# Fitting a nanobody to a hexapeptide repeat protein

The target is a transferase hexapeptide repeat containing protein from Flavobacteriaceae, possibly just one domain of it.

Target sequence: MKNKKLFIYGVGGLADYAAYVFKNDSDFEVLGSCIEKTYLEKNPNDSKETKIYEDIEDKLLQENTFLFIAVGNNIVRERIYNMSKHKGIKMATYISSKASTWENLVIGENCFIGEGSVIQPFVKIGNNCILFGARLGHHTVMGDHVLLSGPTIGGNVRVGDFSFIGLNSVVLQNLEIGSKNIIGMGVAIKTSTGEGEVYSSPNFTKRKVSFDDISKNYLN

Starting nanobody (VHH): QVKLEESGGGSVQAGGSLRLSCAASGHIDGYTHAGWFRQVPGKEREGVARINKEDSKAWYADSVRDRFTISQDNAKNTVYLQMNSLKLEDTAIYYCTLVIDGKTRIPGSYEVWGQGTQVTVSS

Here is the predicted structure of the unmutated complex.
């Protein structure tokens, strides 16, 4: 029987995803979603079933009641995390049953380890981190408020707070990634980065052939 | 590995006062909040009061606001609940709790609970 109660902070796709996996792959009973009053005032058409975060504070402070903050923006997620932490609201961490992890993983609160993730031994993950199908090499250390959207990270890498690393990006082993980095999709990082840096993949060229021109060579 | 020991419970007439204490010992690194819950037989536990370790800001359930005061002595790792103007409905087992930071051993936040102390209010 599920005796842990959970509210999901957020609206939209990430909130739906988090609610689904917590409901179907955890010991949490998902009671609903919530968001700040000011957000609902600016977005009156968003979910009629979403509760006002400020109105359920007393519920969030009850026995076996938890919050998970399903917000993609690292700065916004951190603000809600700090506010909730200050109030003493308990925060859940989700580790998918379809992820590969080891017992010596160290991981904080309000983290999300999505399906298909591969976490090698001796990895440390801070608080408030979201990993969508990421691979982390052994001894890698991630800070707080990090979002990994499907990259491959080598061993013995340090990832600074608030950094975002995008889909199918790779990071060579033994590097340091600075705080507040934005590494776009398809980027190969071969040297350490500094704080506040932004990396994008090179421009690609749209070819002047169409599907019908060459599909026989690719699709058979 | 963390131990919470409540004391100060007992019987008192309606309108009286009691002061509960909760001493924490063992490996208590990383706790952020302390609190009190109570349980009336046949009902779920309900939150009574909570205090932030760092700045001593407190939350109270509506049913006890203005009658109960939570306080702490961080040097002694002790939390107190001063209960004044006690009512019959305050009769319950009172539990001390700590909220533990998730970076220690268990992913996510969790609470550590004391064994409870009985408070009985009679007319």
């Amino acid at each position: 029987m599920k005796n842990k109660k959970l509210f999901i902070y957020g609206v939209g796709g990430l909130a739906d995803y988090a609610a689904y996996v917590f409901k179907n792959d955890s010991d949490f009973e998902v009671l609903g979603s919530c968001i700040e009053k000011t957000y609902l005032e600016k977005n009156p058409n968003d979910s009629k079933e979403t509760k006002i975060y400020e109105d359920i504070e007393d519920k969030l402070l009850q026995e076996n009641t938890f919050l998970f903050i399903a917000v993609g923006n690292n700065i916004v997620r951190e603000r809600i995390y700090n506010m909730s932490k200050h109030k003493g609201i308990k925060m859940a961490t989700y580790i998918s049953s379809k992820a590969s992890t080891w017992e010596n993983l160290v991981i904080g609160e309000n983290c999300f380890i999505g399906e298909g993730s591969v976490i090698q031994p001796f990895v440390k993950i801070g608080n408030n981190c979201i990993l969508f199908g990421a691979r982390l090499g052994h001894h890698t250390v991630m800070g707080d408020h990090v979002l990994l959207s499907g990259p491959t990270i080598g061993g013995n890498v340090r990832v600074g707070d608030f950094s975002f690393i995008g889909l199918n990006s790779v990071v060579l082993q033994n590097l340091e990634i600075g705080s507040k980095n934005i590494i776009g999709m398809g980027v190969a990082i071969k040297t350490s980065t500094g704080e506040g840096e932004v990396y994008s993949s090179p421009n690609f060229t749209k070819r002047k052939v169409s599907f019908d021109d060459i599909s026989k060579n690719y699709l058979n | 590995q963390v131990k919470l020991e409540e004391s100060g419970g007992g019987s008192v007439q309606a309108g009286g006062s009691l002061r509960l204490s909760c001493a924490a010992s063992g490996h208590i690194d990383g706790y952020t909040h302390a609190g009190w819950f109570r349980q009336v037989p046949g009902k779920e536990r309900e939150g009574v009061a909570r205090i932030n370790k760092e700045d001593s800001k407190a939350w109270y359930a509506d049913s006890v606001r203005d009658r109960f005061t939570i306080s702490q002595d961080n040097a002694k790792n002790t939390v107190y609940l001063q209960m004044n103007s006690l009512k019959l409905e305050d009769t319950a087992i009172y539990y001390c709790t700590l909220v533990i930071d998730g970076k220690t051993r268990i992913p996510g936040s969790y609470e550590v609970w004391g064994q409870g102390t009985q408070v009985t209010v009679s007319s």

Numbering runs sequentially along each chain, with no antibody scheme. All structures and binding outcomes here come from computation, not measurement.

The site includes helical target residues D58, L61, K85 and H86, and loop residues Q62, E63, G88, K90, M91 and E109. Each mutant is compared with the parent, the best design so far. Residues belong to the nanobody unless marked as the target's.

## Around target G88 and K90

What happens with R to K at position 50, D to L at 55 and S to G at 109? In CDR2, R50 rests against target L61 and hydrogen-bonds to target G88's backbone, while D55 bonds to target H86. In CDR3, S109 contacts target K90, M91 and E109.

Prediction: very harmful, so the parent stays. No reliable pose emerges. Leucine and glycine lack hydrogen-bonding side chains and lysine is shorter than arginine, so several contacts may fail together.

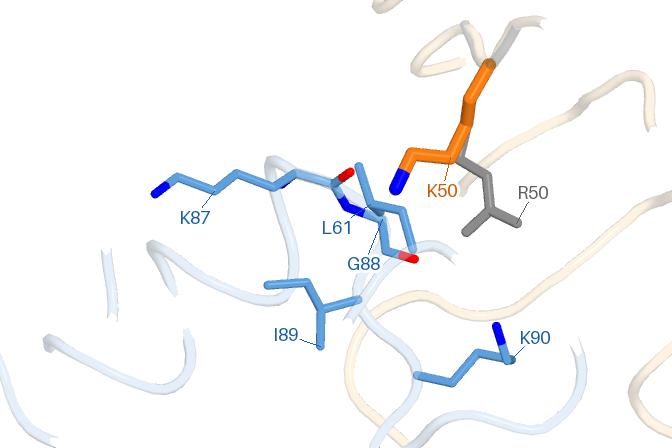
R to K at position 50 near target L61, G88 and K90, overlaid on the parent's pose, with the old side chain gray, the new one orange and the target blue. Each close-up shows one of several predicted models, with close polar atoms joined by dashes; the text goes by what most predictions agree on, which may be fewer bonds.

How about H to F at position 33, R to K at 50 and E to D at 111? CDR1's H33 lies against target H86, K87 and G88, with hydrogen bonds to the backbone there. R50 also reaches target G88, and E111 forms a salt bridge with target K90.

Prediction: the trio is strongly harmful and is dropped. The model cannot place it confidently. Phenylalanine lacks histidine's polar nitrogens, and the other mutations keep charge but sacrifice reach.

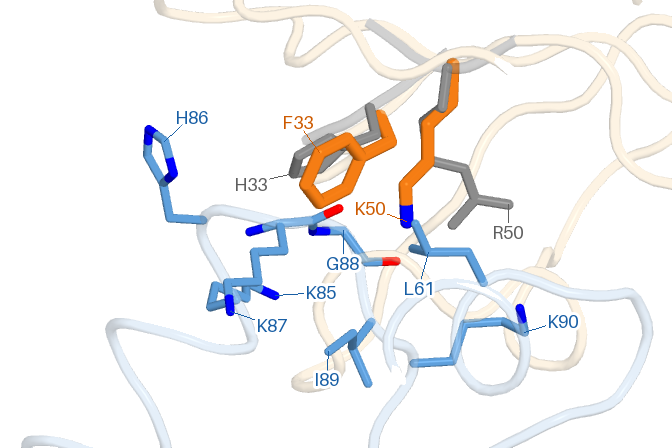
H to F at position 33 and R to K at 50 near target H86, G88 and K90, overlaid on the parent's pose.

What about H to K at position 33 with K to Q at 103? H33 sits on target residues 86 to 88; K103, in CDR3, touches target N127 and pairs with target D144.

Prediction: very harmful, leaving the parent unchanged. The binding mode is uncertain. A flexible, charged lysine may be a poor substitute for a ring near target K85 and K87, though neither mutation is tested alone.

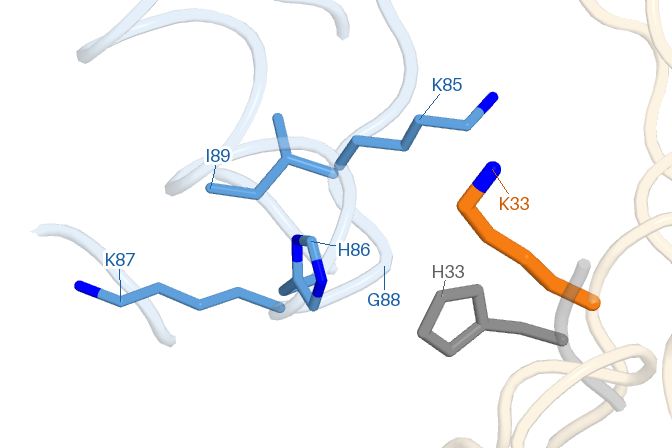
H to K at position 33 beside target K85, H86, K87 and G88.

## The CDR2 flank and position 103

What follows from K to S at position 57 and K to R at 103? K57 only grazes target H86, while K103 meets target N127 and D144.

Prediction: helpful, and this mutant becomes the parent. R103 keeps the salt bridge to target D144, S57 remains peripheral, and W59 gains contact with target E57. Arginine's broad charged tip may suit the aspartate, or serine may ease repulsion near target K87; the credit cannot be divided.

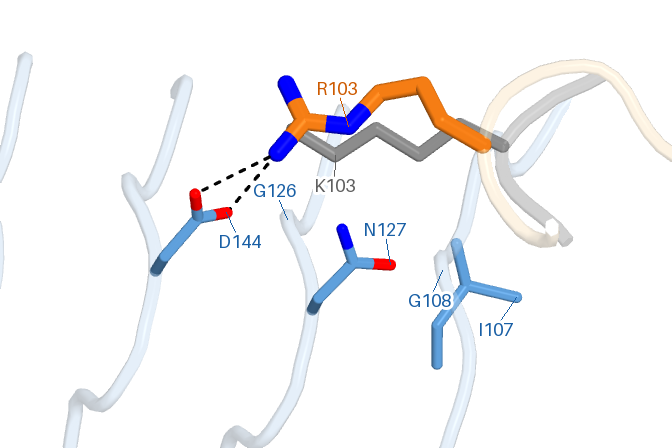
K to R at position 103 near target N127 and D144.

Next, what of N to H at position 52, W to K at 59 and R to Q at 105? N52 hydrogen-bonds to target H86's backbone. W59 covers target E57, D58 and L61 and bonds to that aspartate. R105 has no consistent partner.

Prediction: the combination is severely harmful and is discarded. No dependable pose is found. Lysine complements the nearby acids in charge, but probably cannot replace tryptophan's broad surface.

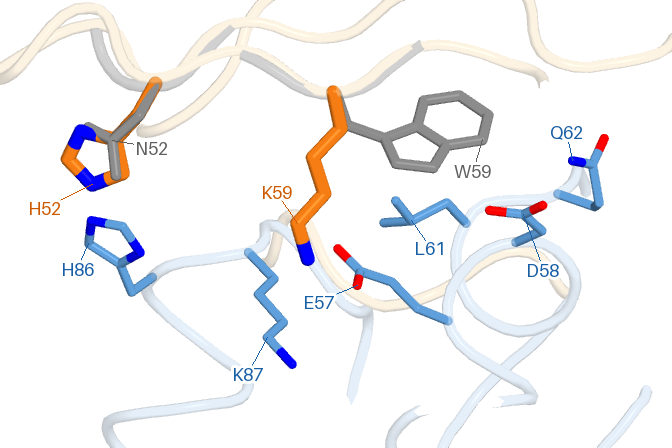
W to K at position 59 and N to H at 52 near target D58, L61 and H86, overlaid on the parent's pose.

And S to H at position 57 with W to N at 59? S57 brushes target H86, while W59 lies along the target helix carrying D58 and L61.

Prediction: very harmful, so the parent stands. The placement is unreliable. Asparagine can donate a hydrogen bond but covers little surface, which suggests the large ring matters, although H57 could contribute.

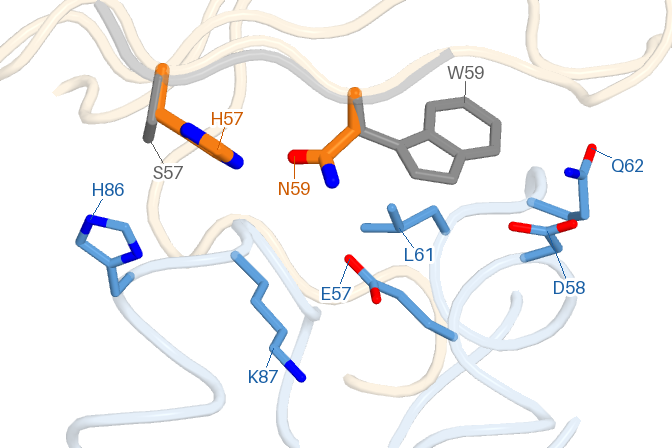
W to N at position 59 and S to H at 57 near target D58, L61 and H86, overlaid on the parent's pose.

What do R to G at position 50 and R to M at 103 do? R50 spans target L61 and G88, and R103 pairs with target D144.

Prediction: they are highly harmful together and are not kept. The model settles on no convincing pose. Glycine removes both packing and a hydrogen bond donor, perhaps outweighing the relief of like charge near target K90, and methionine cannot form a salt bridge.

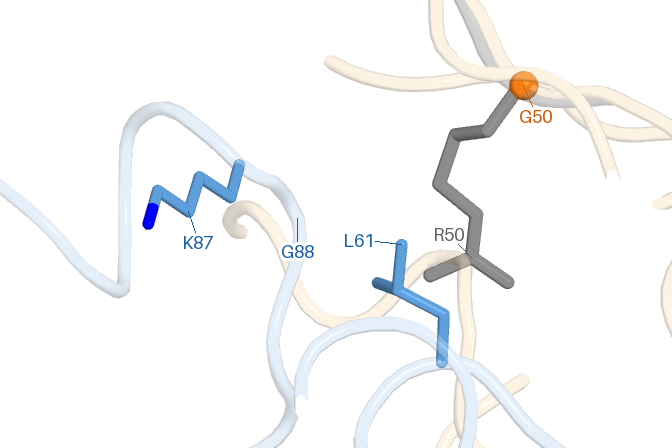
R to G at position 50 near target L61, K87 and G88, overlaid on the parent's pose.

## Target K85, H86 and their neighbors

What comes of I to F at position 100, D to S at 101 and R to Y at 103? I100 has no steady target contact. D101 pairs with target K85 but sits near the like-charged target E109, and R103 pairs with target D144.

Prediction: helpful, and all three mutations carry forward. S101 hydrogen-bonds to target K85. Y103 packs against target V106, G108 and G126 and makes a backbone hydrogen bond with target I107, while F100 stays uninvolved. S109 gains contact with target K90 and M91 as Y110 leaves target F66 and K90. Less repulsion and closer loop packing plausibly outweigh the lost salt bridges.

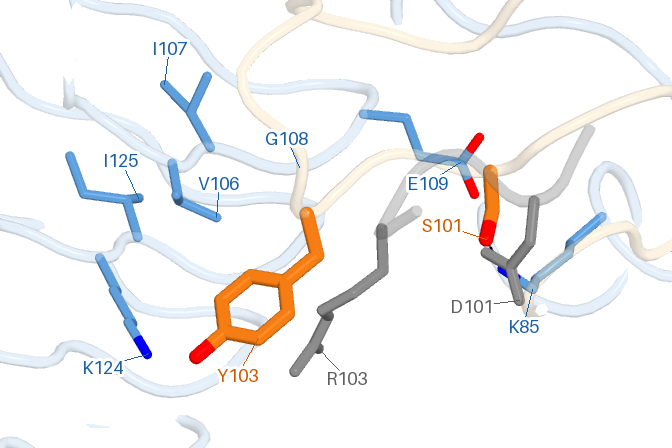
R to Y at position 103 and D to S at 101 near target K85, V106, I107 and E109.

How do D to I at position 55 and G to N at 102 fare? D55 hydrogen-bonds to target H86, and G102 skims target residues 107 to 109.

Prediction: very harmful; the parent is retained. The nanobody shifts, leaving I55 and N102 with only glancing contacts. H33 loses its packing on target H86 and K87, and N52 loses its hydrogen bond. D55 may help organize this polar cluster, or N102 may displace CDR3.

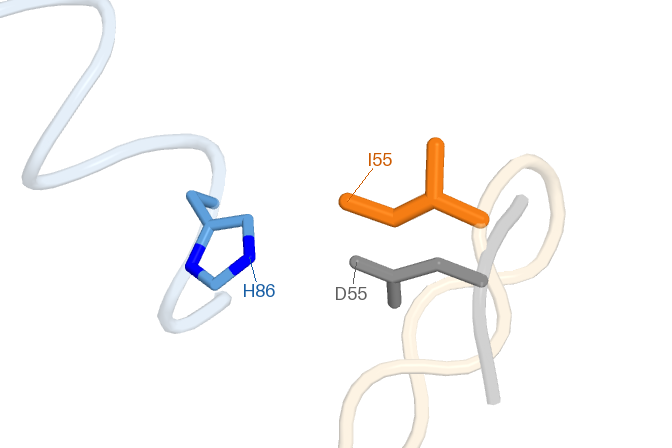
D to I at position 55 beside target H86.

## Position 109 and target M91

What happens with W to P at position 59 and S to W at 109? W59 contacts target D58 and L61. S109 nestles against target K90 and M91, hydrogen-bonding to the latter's backbone and to target E109.

Prediction: this pair is very harmful and is set aside. No credible pose results. Proline removes the aromatic surface and may distort the backbone, while tryptophan cannot reproduce serine's short-range hydroxyl bonds.

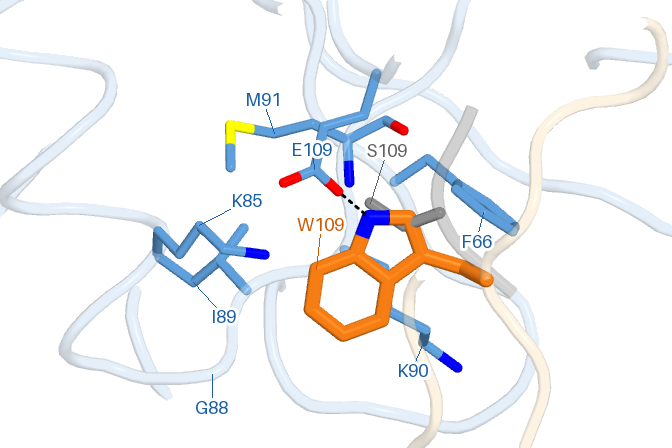
S to W at position 109 near target F66, K90, M91 and E109.

What about G to Y at position 102 and S to K at 109? G102 lightly touches target residues 107 to 109, and S109 bonds to target M91 and E109.

Prediction: strongly harmful, with no change of parent. The complex is poorly defined. Both mutations add bulk where CDR3 runs close to the target, and the lysine may also be repelled by target K90.

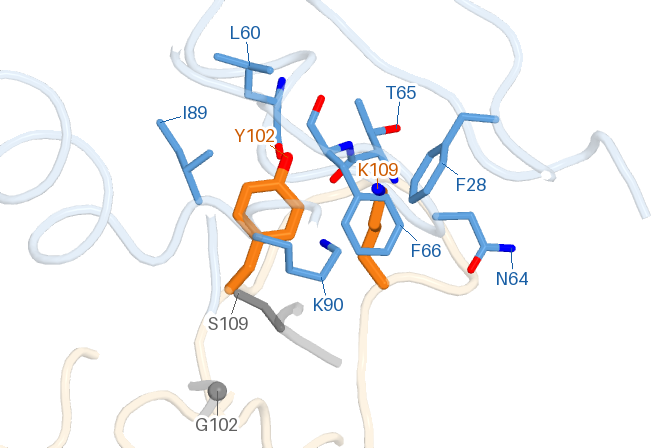
G to Y at position 102 and S to K at 109, overlaid on the parent's pose, with target F66, I89 and K90.

And N to I at position 52, S to V at 57 and S to Y at 109? N52 bonds to target H86's backbone, S57 grazes that residue, and S109 holds target M91 and E109.

Prediction: the set is severely harmful and goes no further. Its pose is uncertain. Isoleucine lacks asparagine's amide, and tyrosine probably carries its hydroxyl too far out to stand in for serine.

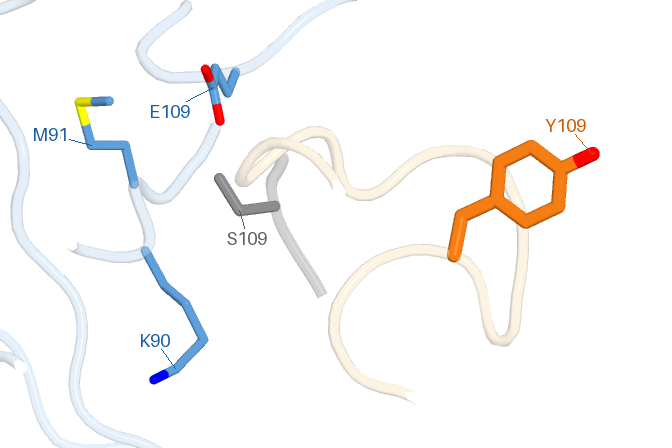
S to Y at position 109 near target K90, M91 and E109, overlaid on the parent's pose.

## The middle of CDR3

What follows from G to S at position 102, R to L at 105 and P to N at 107? G102 skims target residues 107 to 109, R105 brushes target E103, and P107 rests on target T93 and I107.

Prediction: harmful, so the parent remains. S102 and L105 make only light contacts. N107 keeps target T93 but loses target I107, and Y103 loses target V106. The loop may sit less snugly, though no single cause stands out.

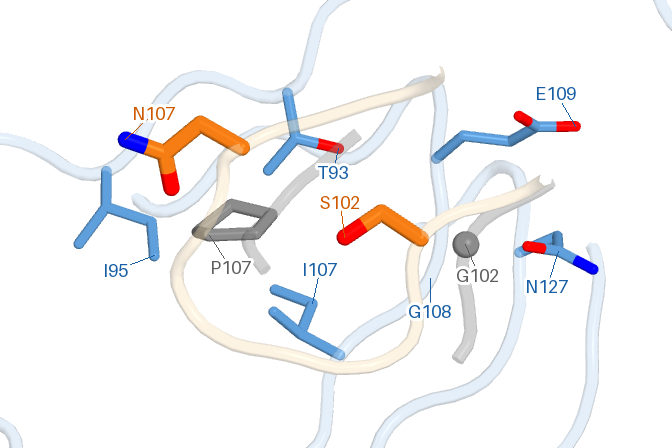
P to N at position 107 and G to S at 102 near target T93, I107 and E109.

How about Y to Q at position 103 with P to G at 107? Y103 lies on target V106, G108 and G126 and bonds to target I107's backbone; P107 packs against target T93 and I107.

Prediction: helpful, making this the new parent. Q103 packs against target V106 and I107 and hydrogen-bonds to target I125's backbone. G107 makes little contact, but neighboring G108 gains a hydrogen bond to target T93. Glycine may let the loop settle into these bonds. Q103 also appeared in the poorly placed mutant with K33, so its value may depend on context.

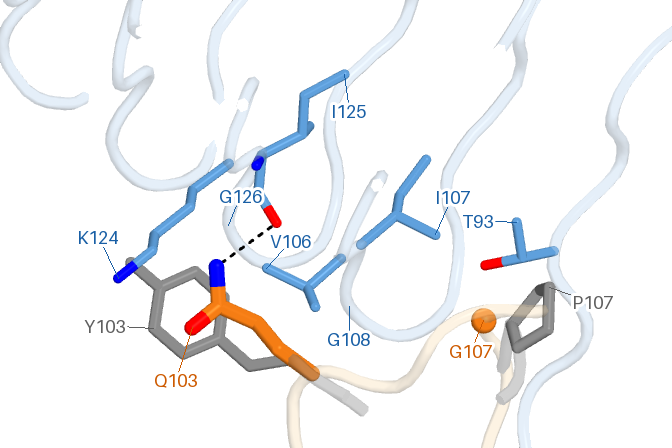
Y to Q at position 103 and P to G at 107 near target T93, V106, I107 and I125.

## Across CDR2 and CDR3

What do R to W at position 50, T to Q at 104 and S to D at 109 do? R50 contacts target L61 and G88, T104 pairs backbone to backbone with target I107, and S109 bonds to target M91 and E109.

Prediction: very harmful, and the mutant is dropped. The pose moves: W50 and D109 have no steady partners, and Q104 only grazes target S149. Framework residues F37, E44 and R45 lose contacts with target E63 or K5. Crowding by tryptophan, or repulsion between aspartate and target E109, could be responsible.

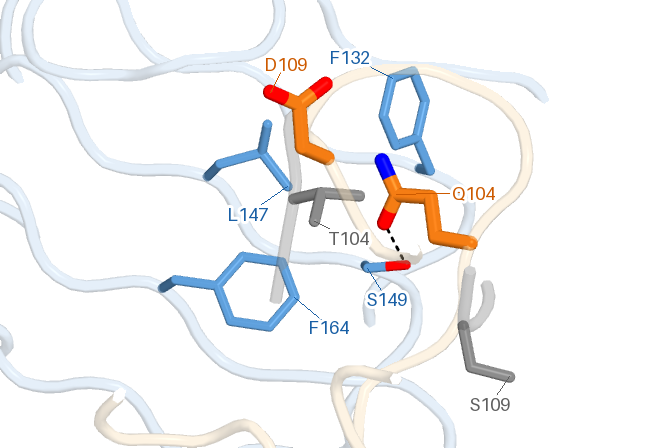
T to Q at position 104 and S to D at 109, with the parent laid onto the new pose, near target F132, L147, S149 and F164.

What of N to L at position 52 and R to A at 105? N52 bonds to target H86's backbone, while R105 brushes target E103, L105 and I107.

Prediction: the pair is harmful, and the parent holds. L52 packs on target H86 without the hydrogen bond. A105 gains packing on target E103 and a backbone bond with target L105. However, D55 loses its bond to target H86, H33 leaves target K87 and Q103 leaves target I107, losses that apparently outweigh the gains.

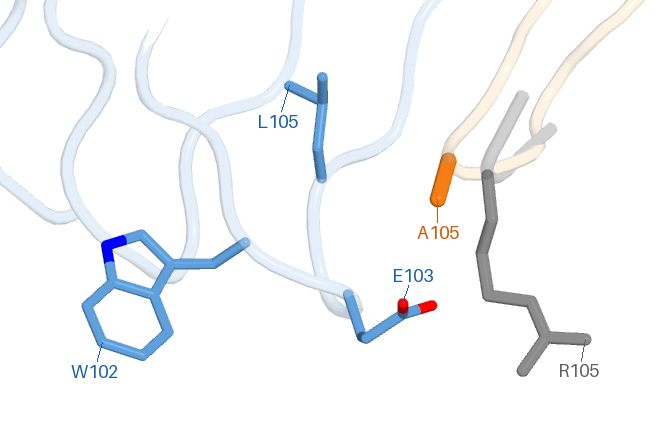
R to A at position 105 near target W102, E103 and L105.

What happens with S to P at position 57, R to K at 105 and S to W at 109? S57 and R105 touch the target only lightly, while S109 bonds to target M91 and E109.

Prediction: highly harmful, so the parent is kept. P57 and K105 stay peripheral. W109 packs against target F66 and K90 and still bonds to target M91, but loses the backbone pairing and the link to target E109. S101, Q103 and G108 also lose contacts, suggesting that the bulky ring unseats CDR3.

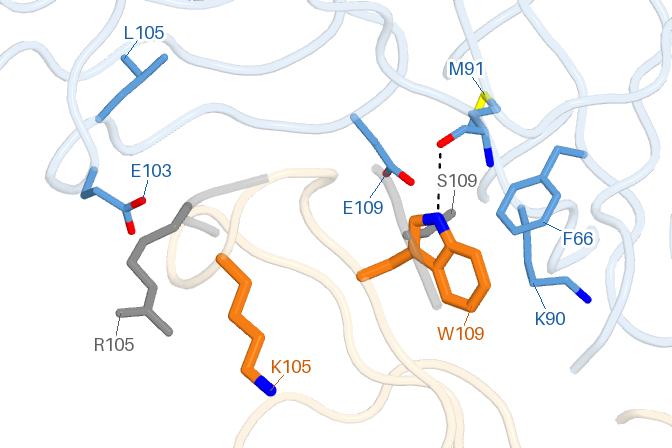
S to W at position 109 and R to K at 105 near target F66, K90, M91 and E103.

## The assembled interface

The best design carries K to S at position 57, I to F at 100, D to S at 101, K to Q at 103 and P to G at 107. It is predicted to be far better than the start, with a confidently modelled interface.

Final sequence: QVKLEESGGGSVQAGGSLRLSCAASGHIDGYTHAGWFRQVPGKEREGVARINKEDSSAWYADSVRDRFTISQDNAKNTVYLQMNSLKLEDTAIYYCTLVFSGQTRIGGSYEVWGQGTQVTVSS

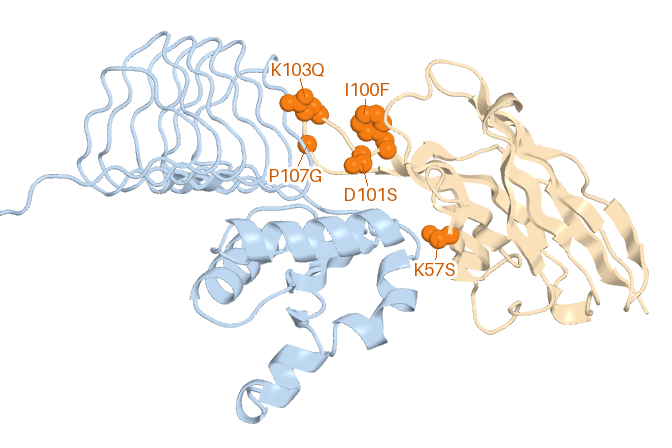
The final complex, with the target pale blue, the nanobody pale orange and side chains that differ from the start as orange spheres.

## What this target wants

The predictions favor a polar cluster of H33, N52 and D55 around target H86, a long hydrogen bond donor at 50 reaching target G88, and tryptophan at 59 over target D58 and L61. Framework residues F37, E44, R45, G47 and W113 support these by meeting target K5, Q62 and E63, though they are never mutated.

In CDR3, they favor a loop that fits closely against the target's backbone: serine at 101 between target K85 and E109, glutamine at 103 reaching target I125, glycines at 102 and 107, and serine at 109 against target M91. T104 and G108 add backbone bonds, and E111 pairs with target K90.

The predictions argue against bulk or charge at 109, larger residues at 102, nonpolar replacements around target H86, and giving up R50 or W59. Because every mutant combines mutations, these preferences remain inferences about individual positions.